# Nanobody edits at a sulfurtransferase interface

The target is a rhodanese-related sulfurtransferase from Mucilaginibacter.

Target sequence: MSLLTELLLSPGTVVVDVRSPEEFNSGHAEASINIPLNELNTRLEELKQMKNIILCCASGMRSQMASQLLKQYGIDCCDGGSWVTIKNYSMN

Starting nanobody: QLQLVESGGGLVQAGGSMRLSCAASGSISGDVMGWHRQAPGKQRELVAAIGRGVNAFDDSVKGRFTISRDNTKNTVYLQMNSLKVEDTAVYYCARLDVADLEADYWGQGTQVTVSS

Here is the predicted structure of the unmutated complex.
């Protein structure tokens, strides 16, 4: 079992989808929240309150950038790649 | 208007290396910049992006490609190592909107051909 799937099963894990609101509203992983990539630096206090953060996006490119940005601010997180992959794991 | 001009493309054998350059007509400091590629009959795909202290790569090129920028020369570089025949494409430099990584300015492209 991968680290990503173990984190998804852990209580208190938050999946943060960094796509645009339009993309998120068209389909997203269940129980995920939307914080677009360009808004992450304005919502740092909210993000710091989260225990386990898994970032996702469409192709994995934005979640790679998001994870680097959060780590620069001292926020631990995991790059979860595509939201479709996250959704599939959550469905079991 | 921002203009982007790619250079450095050409013919290379599989396993080889090539460095592409993208010269911008103005400052790109603080911008998110990217390299896309388009193989014949395929959709243009983003393969590398560089932002403010961060970068990202498509899975198909991770570990083989690196991206950098020289803000004093307004230039973005794509270093391509361990090239494969599948990397054959026209490579385009672009400026990207940070929210969705969609390009709002494109270069004209440079051909990269990887022969076996």
């Amino acid at each position: 079992m991968s680290l990503l799937t173990e984190l998804l099963l852990s209580p208190g894990t938050v999946v943060v989808d960094v796509r645009s609101p339009e993309e998120f509203n068209s389909g997203h992983a269940e129980a995920s929240i939307n914080i677009p990539l360009n808004e992450l630096n304005t919502r740092l206090e909210e993000l710091k309150q989260m225990k386990n953060i898994i970032l996702c996006c469409a192709s994995g490119m934005r979640s790679q950038m998001a994870s680097q940005l959060l780590k620069q601010y001292g926020i631990d997180c995991c790059d979860g790649g595509s939201w479709v992959t996250i959704k599939n794991y959550s469905m079991n | 208007q921002l203009q982007l001009v790619e250079s450095g493309g050409g013919l290379v054998q599989a396993g080889g290396s090539m460095r592409l350059s993208c010269a911008a007509s103005g400052s790109i400091s603080g911008d998110v910049m990217g390299w896309h590629r388009q193989a014949p009959g395929k959709q243009r795909e983003l393969v590398a992006a560089i932002g403010r202290g961060v970068n990202a790569f498509d899975d198909s090129v991770k570990g083989r490609f690196t991206i950098s920028r020289d803000n004093t020369k307004n230039t973005v570089y794509l270093q391509m190592n361990s090239l494969k025949v599948e990397d054959t494409a026209v490579y385009y430099c672009a400026r990207l909107d940070v929210a969705d990584l969609e390009a709002d300015y494109w270069g004209q492209g440079t051909q990269v051909t990887v022969s076996s």

All structures and binding effects described here are predicted by computation, and none has been measured in a laboratory.

## Asp58Tyr

The starting nanobody is the first reference, with residues numbered sequentially along each chain. Its Asp58, in CDR2, only grazes target Met61. Replacing it with tyrosine is predicted to impair binding. The mutant has no reliable modelled pose, so it is only a guess that the large ring fits poorly at this edge.

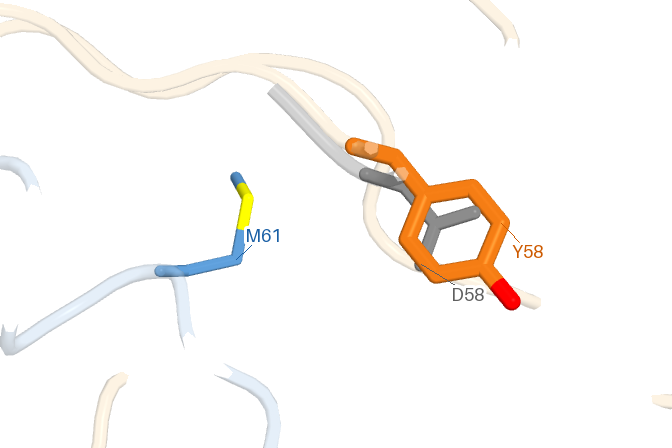
Asp58Tyr beside target Met61, with the old side chain in gray, the new one in orange and the target in blue. In every panel, a dashed line is a polar contact in that particular model; the description keeps to bonds found in a majority of the models.

## Gly51Ser

This edit adds a small polar side chain to CDR2 at Gly51, which lightly touches target Met65. The mutant ranks lower than the reference, and its placement on the target is uncertain. Glycine may be useful here because it takes little room and allows unusual backbone angles.

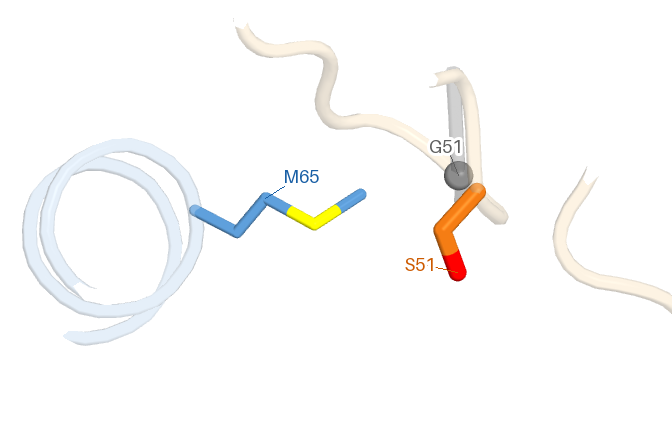
Gly51Ser shown with target Met65.

## Asn55Arg and Leu101Ile

Binder Asn55 in CDR2 makes a backbone hydrogen bond to target Gln68, while Leu101 in CDR3 rests against target Met61, Arg62 and Met65. With both edited, predicted binding is greatly reduced, and no dependable pose emerges. Isoleucine branches closer to the backbone and could spoil the fit against the methionines, or arginine could disturb CDR2. The two effects cannot be separated.

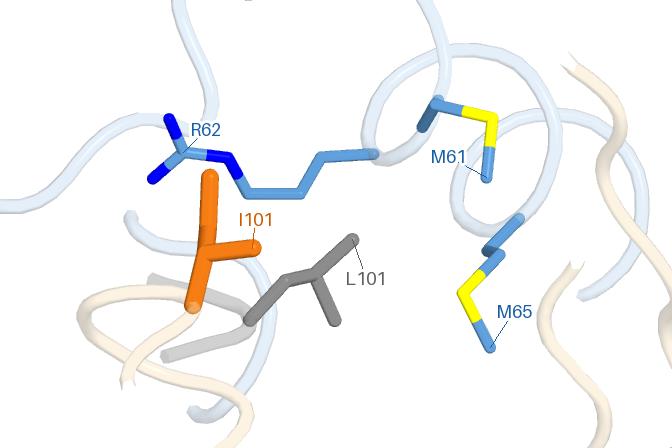
Leu101Ile overlaid on the reference pose, with target Met61, Arg62 and Met65.

## Arg52Tyr and Val54Trp

Aromatic rings replace two CDR2 residues: Arg52, which brushes target Gln72, and Val54, which lies against target Met65, Gln68 and Leu69. The pair is predicted to be strongly deleterious. The rings may be hard to accommodate beside the target helix, but there is no trustworthy pose to check, and neither edit can be singled out.

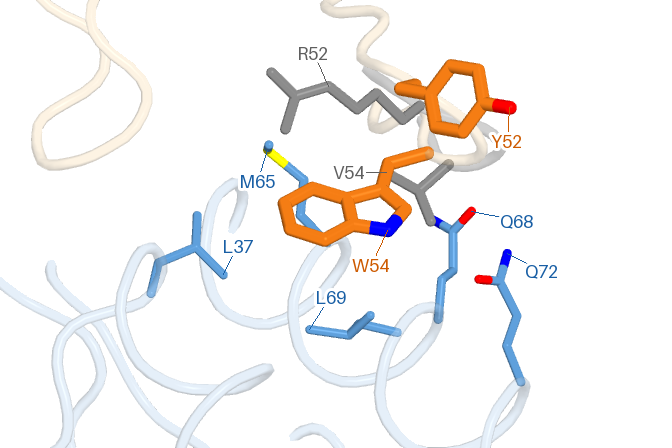
Arg52Tyr and Val54Trp with target Leu37, Met65, Gln68, Leu69 and Gln72.

## Asp100Gln

Asp100 in CDR3 makes marginal contact with target Glu23 and Arg62, and glutamine removes its charge while lengthening the side chain. This mutant is predicted to bind worse. Its pose is unresolved, so contacts offer no explanation.

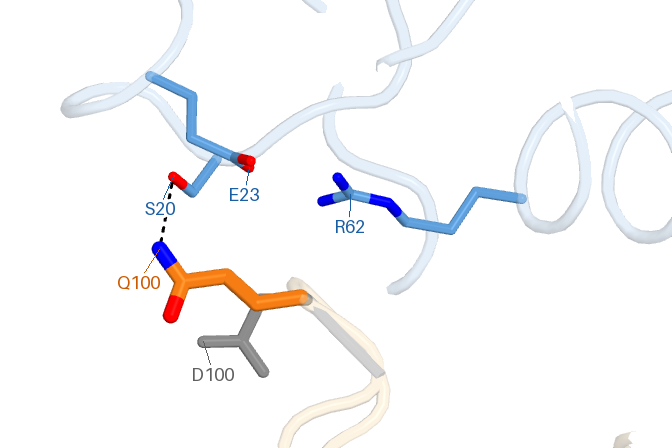
Asp100Gln near target Ser20, Glu23 and Arg62.

## Val54Tyr

Here binder Val54 is edited alone, putting a phenol ring where valine meets target Met65, Gln68 and Leu69. The edit is predicted to be neutral, and the reference keeps valine. Tyrosine still lies against Met65 and Gln68 but gives up Leu69, which suggests that a larger residue can fit without adding anything.

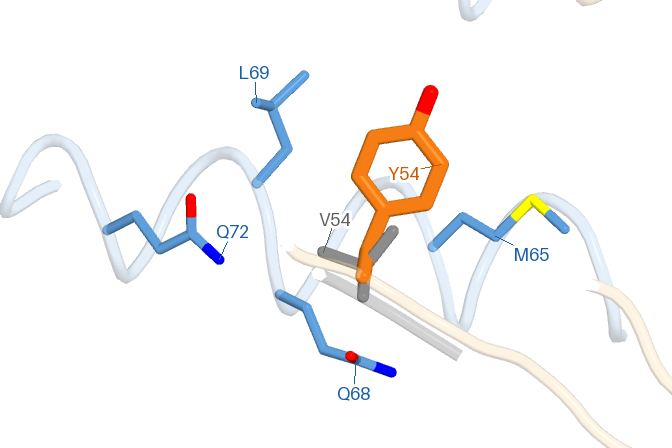
Val54Tyr with target Met65, Gln68, Leu69 and Gln72.

## Val54Ile

Isoleucine adds a single carbon to binder Val54, at the same patch of target Met65, Gln68 and Leu69. Predicted binding is reduced, and the complex cannot be modelled with confidence. Since the larger tyrosine is tolerated, shape is a likelier cause than size.

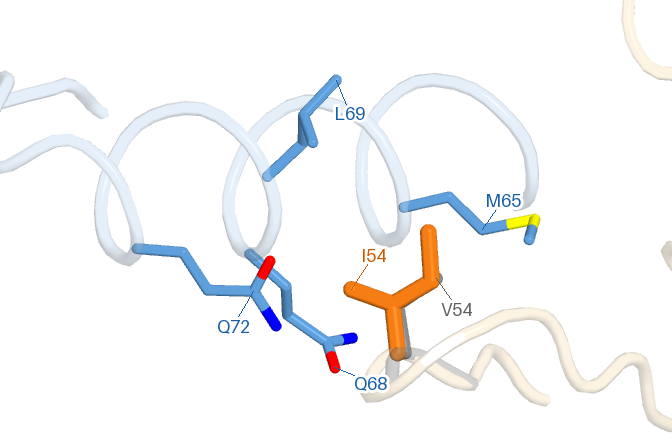
Val54Ile alongside target Met65, Gln68, Leu69 and Gln72.

## Asp100Asn

Binder Asp100, at the fringe of target Glu23 and Arg62, becomes an amide of nearly the same size. Predicted binding is essentially unchanged, so the reference stands. Asn100 keeps only a light touch on Arg62, and binder Leu101 loses its packing against target Met65. The negative charge appears dispensable, though removing it brings no gain.

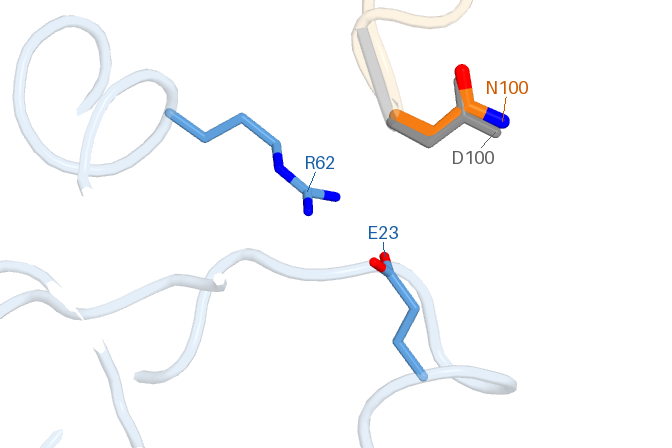
Asp100Asn with target Glu23 and Arg62.

## Ala49Phe

Ala49 in CDR2 just reaches target Met61 and Met65. With phenylalanine in its place, the mutant ranks far lower and has no convincing pose. Aromatic rings often pair well with methionine, but this position probably lacks the room. A light contact need not mean there is a cavity to fill.

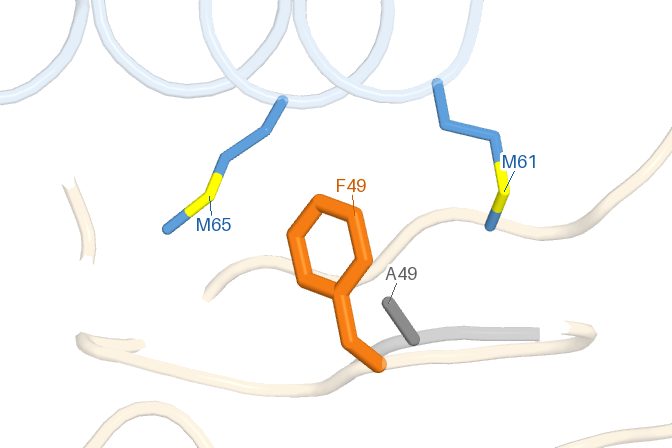
Ala49Phe beside target Met61 and Met65.

## Val54Glu

This edit puts a carboxylate where binder Val54 contacts target Met65, Gln68 and Leu69. It is predicted to impair binding severely. No reliable pose is available, but a plausible reason is the cost of stripping water from a charge on a largely nonpolar patch.

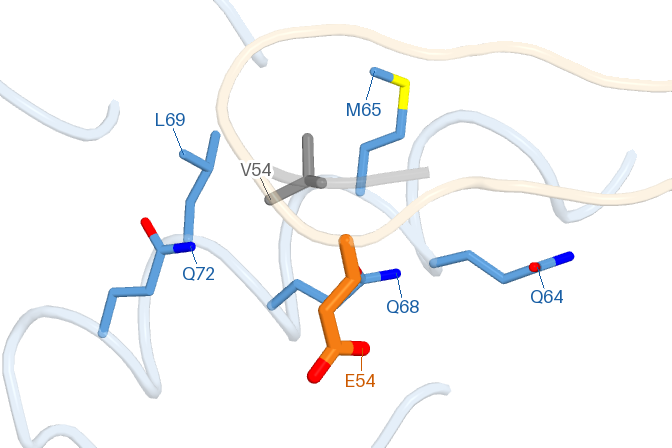
Val54Glu superimposed on the reference pose, with target Gln64, Met65, Gln68, Leu69 and Gln72.

## Gly51Arg and Arg52Ser

Together these edits shift an arginine one place along CDR2, where Gly51 skims target Met65 and Arg52 skims target Gln72. The combination is predicted to be deleterious, and its binding geometry is uncertain. As with Gly51Ser, position 51 may have little room for a side chain, although Arg52Ser could also contribute.

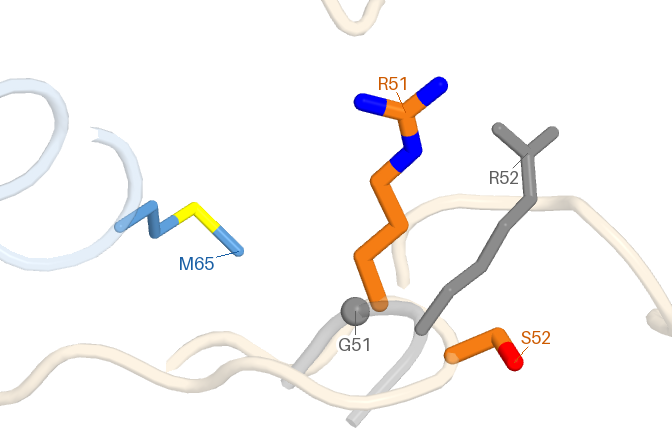
Gly51Arg and Arg52Ser with target Met65.

## Ile50Met

Ile50 in CDR2 has only a glancing contact with target Met65. Swapping in the more flexible methionine leaves predicted binding about the same, and the edit is not kept. Met50 makes no persistent target contact, so this side chain probably contributes little directly.

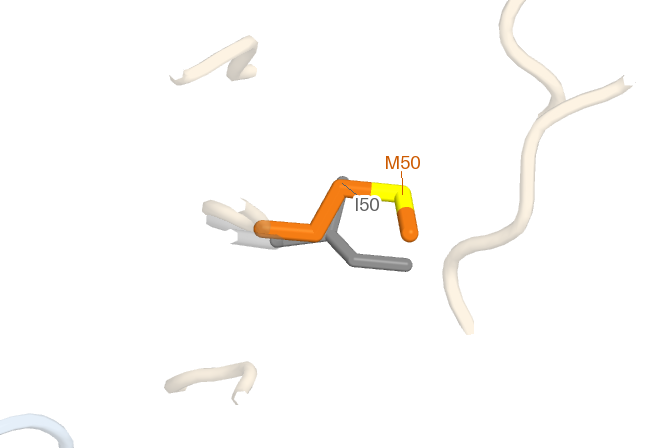
Ile50Met, with no target residue near enough to be drawn.

## Val98Leu

Val98 in CDR3 sits against target Leu37 and Asn38. Lengthening it to leucine is predicted to improve binding, and this mutant becomes the reference. Leu98 keeps both partners, while neighbouring binder Ala99 now also packs against Asn38. The longer hydrophobic side chain may seat this stretch of the loop more snugly.

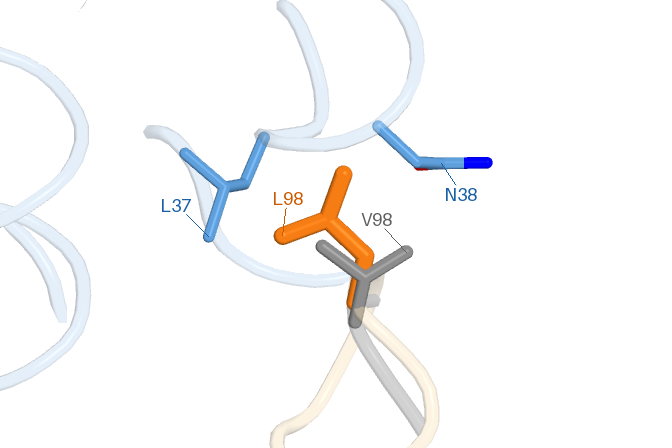
Val98Leu with target Leu37 and Asn38.

## Gly53Leu and Asp58Gly

In the Leu98 reference, binder Gly53 forms a backbone hydrogen bond to target Gln72, and Asp58 grazes target Met61. The double mutant is predicted to bind much worse. Both contacts survive, so they do not explain the drop. Removing one glycine and introducing another may change the conformations CDR2 prefers, but neither edit is tested alone.

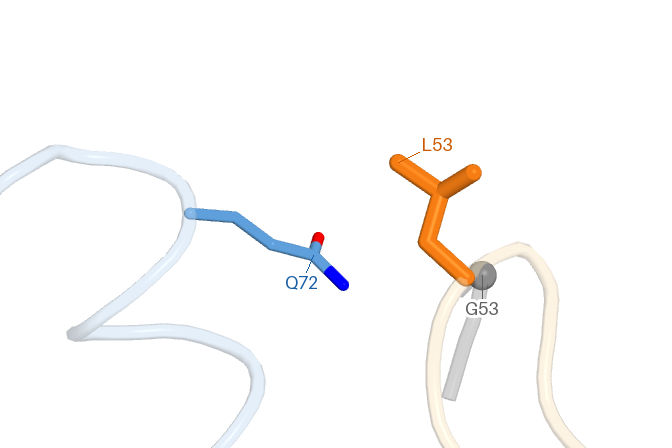
Gly53Leu beside target Gln72.

## Val54Ile and Asp100Thr

Binder Val54 rests on target Met65, Gln68 and Leu69, while Asp100 lightly touches target Arg62 in this reference. With both edits, the mutant ranks lower. Ile54 loses Leu69, Thr100 only brushes target Ser20, Glu23 and Arg62, and binder Ala99 no longer packs against target Asn38. The result agrees with Val54Ile alone, leaving threonine's own effect unclear.

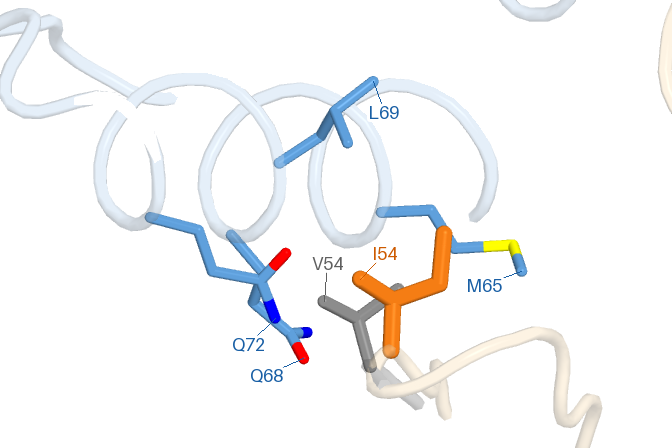
Val54Ile with target Met65, Gln68, Leu69 and Gln72.

## Arg52Ile and Asp100Arg

Both binder residues are peripheral in the reference: Arg52 just reaches target Leu69 and Gln72, and Asp100 just reaches target Arg62. The pair is predicted to be beneficial and joins Leu98 in the reference.

Ile52 retains only a faint contact with Gln72, whereas Arg100 hydrogen-bonds to target Ser20 and lies against target Glu23. Arginine's reach and positive charge plausibly suit this acidic area, though the gain cannot be assigned to either edit alone.

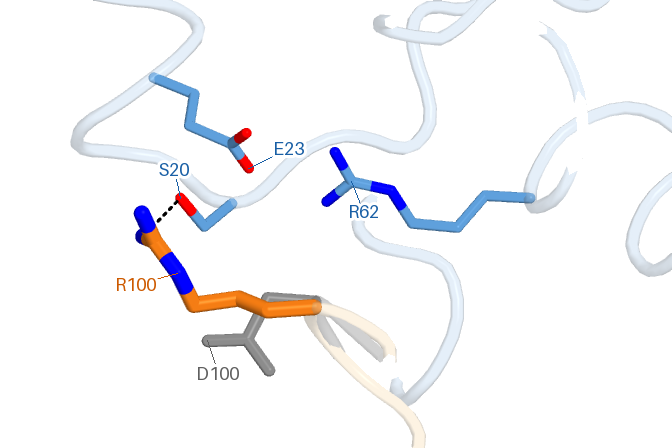
Asp100Arg with target Ser20, Glu23 and Arg62.

## Ala99Glu

Ala99 in CDR3 contacts target Asn38 and makes a backbone hydrogen bond to target Arg62. With glutamate here, predicted binding is improved, and the edit is carried into the reference.

Glu99 keeps both interactions and adds packing against target Ser20. It also comes close to the like-charged target Glu22. The extra contact may outweigh that repulsion, perhaps helped by the positive charge of neighbouring binder Arg100.

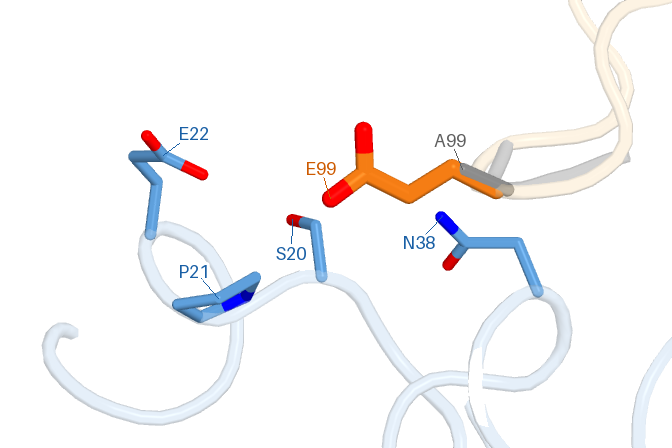
Ala99Glu among target Ser20, Pro21, Glu22 and Asn38.

## Phe57His

Phe57 in CDR2 makes a backbone hydrogen bond to target Gln64. Exchanging its ring for the smaller, more polar histidine is predicted to be neutral, so the reference keeps phenylalanine. His57 makes the same bond, as might be expected of an interaction through the backbone.

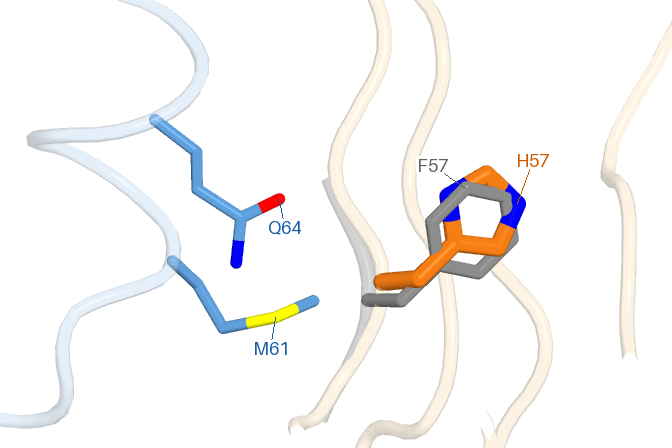
Phe57His with target Met61 and Gln64.

## The design with Arg52Ile, Val98Leu, Ala99Glu and Asp100Arg

The best design overall carries these four edits. It ranks far higher than the starting nanobody, and its interface is predicted with confidence.

Final sequence: QLQLVESGGGLVQAGGSMRLSCAASGSISGDVMGWHRQAPGKQRELVAAIGIGVNAFDDSVKGRFTISRDNTKNTVYLQMNSLKVEDTAVYYCARLDLERLEADYWGQGTQVTVSS

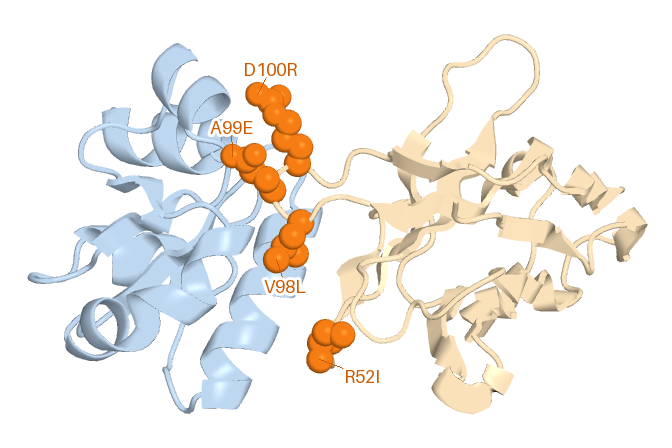
The whole final complex, with the target in pale blue, the binder in pale orange and the side chains that differ from the start as orange spheres.

## What this target wants from a binder

The predictions favor nonpolar side chains against the target helix bearing Met61 and Met65. Binder framework Leu46 covers Met61, Val54 covers Met65, and Ala56 and Leu101 touch both. Binder Gly53, Asn55 and Phe57 add backbone hydrogen bonds to target Gln72, Gln68 and Gln64, respectively. Tyrosine is tolerated at binder position 54, methionine at 50 and histidine at 57.

In CDR3, the predictions favor longer side chains: leucine at 98 against target Leu37 and Asn38, and glutamate at 99 against target Ser20 and Asn38. Arginine at 100, reaching target Ser20 and Glu23, is favored in combination with isoleucine at 52.

The single edits predicted to be worth avoiding are phenylalanine at 49 and glutamate at 54 above all, followed by serine at 51, isoleucine at 54, tyrosine at 58 and glutamine at 100. Binder Gly53, Asn55 and Leu101 also look safest left alone, although that evidence comes only from paired edits.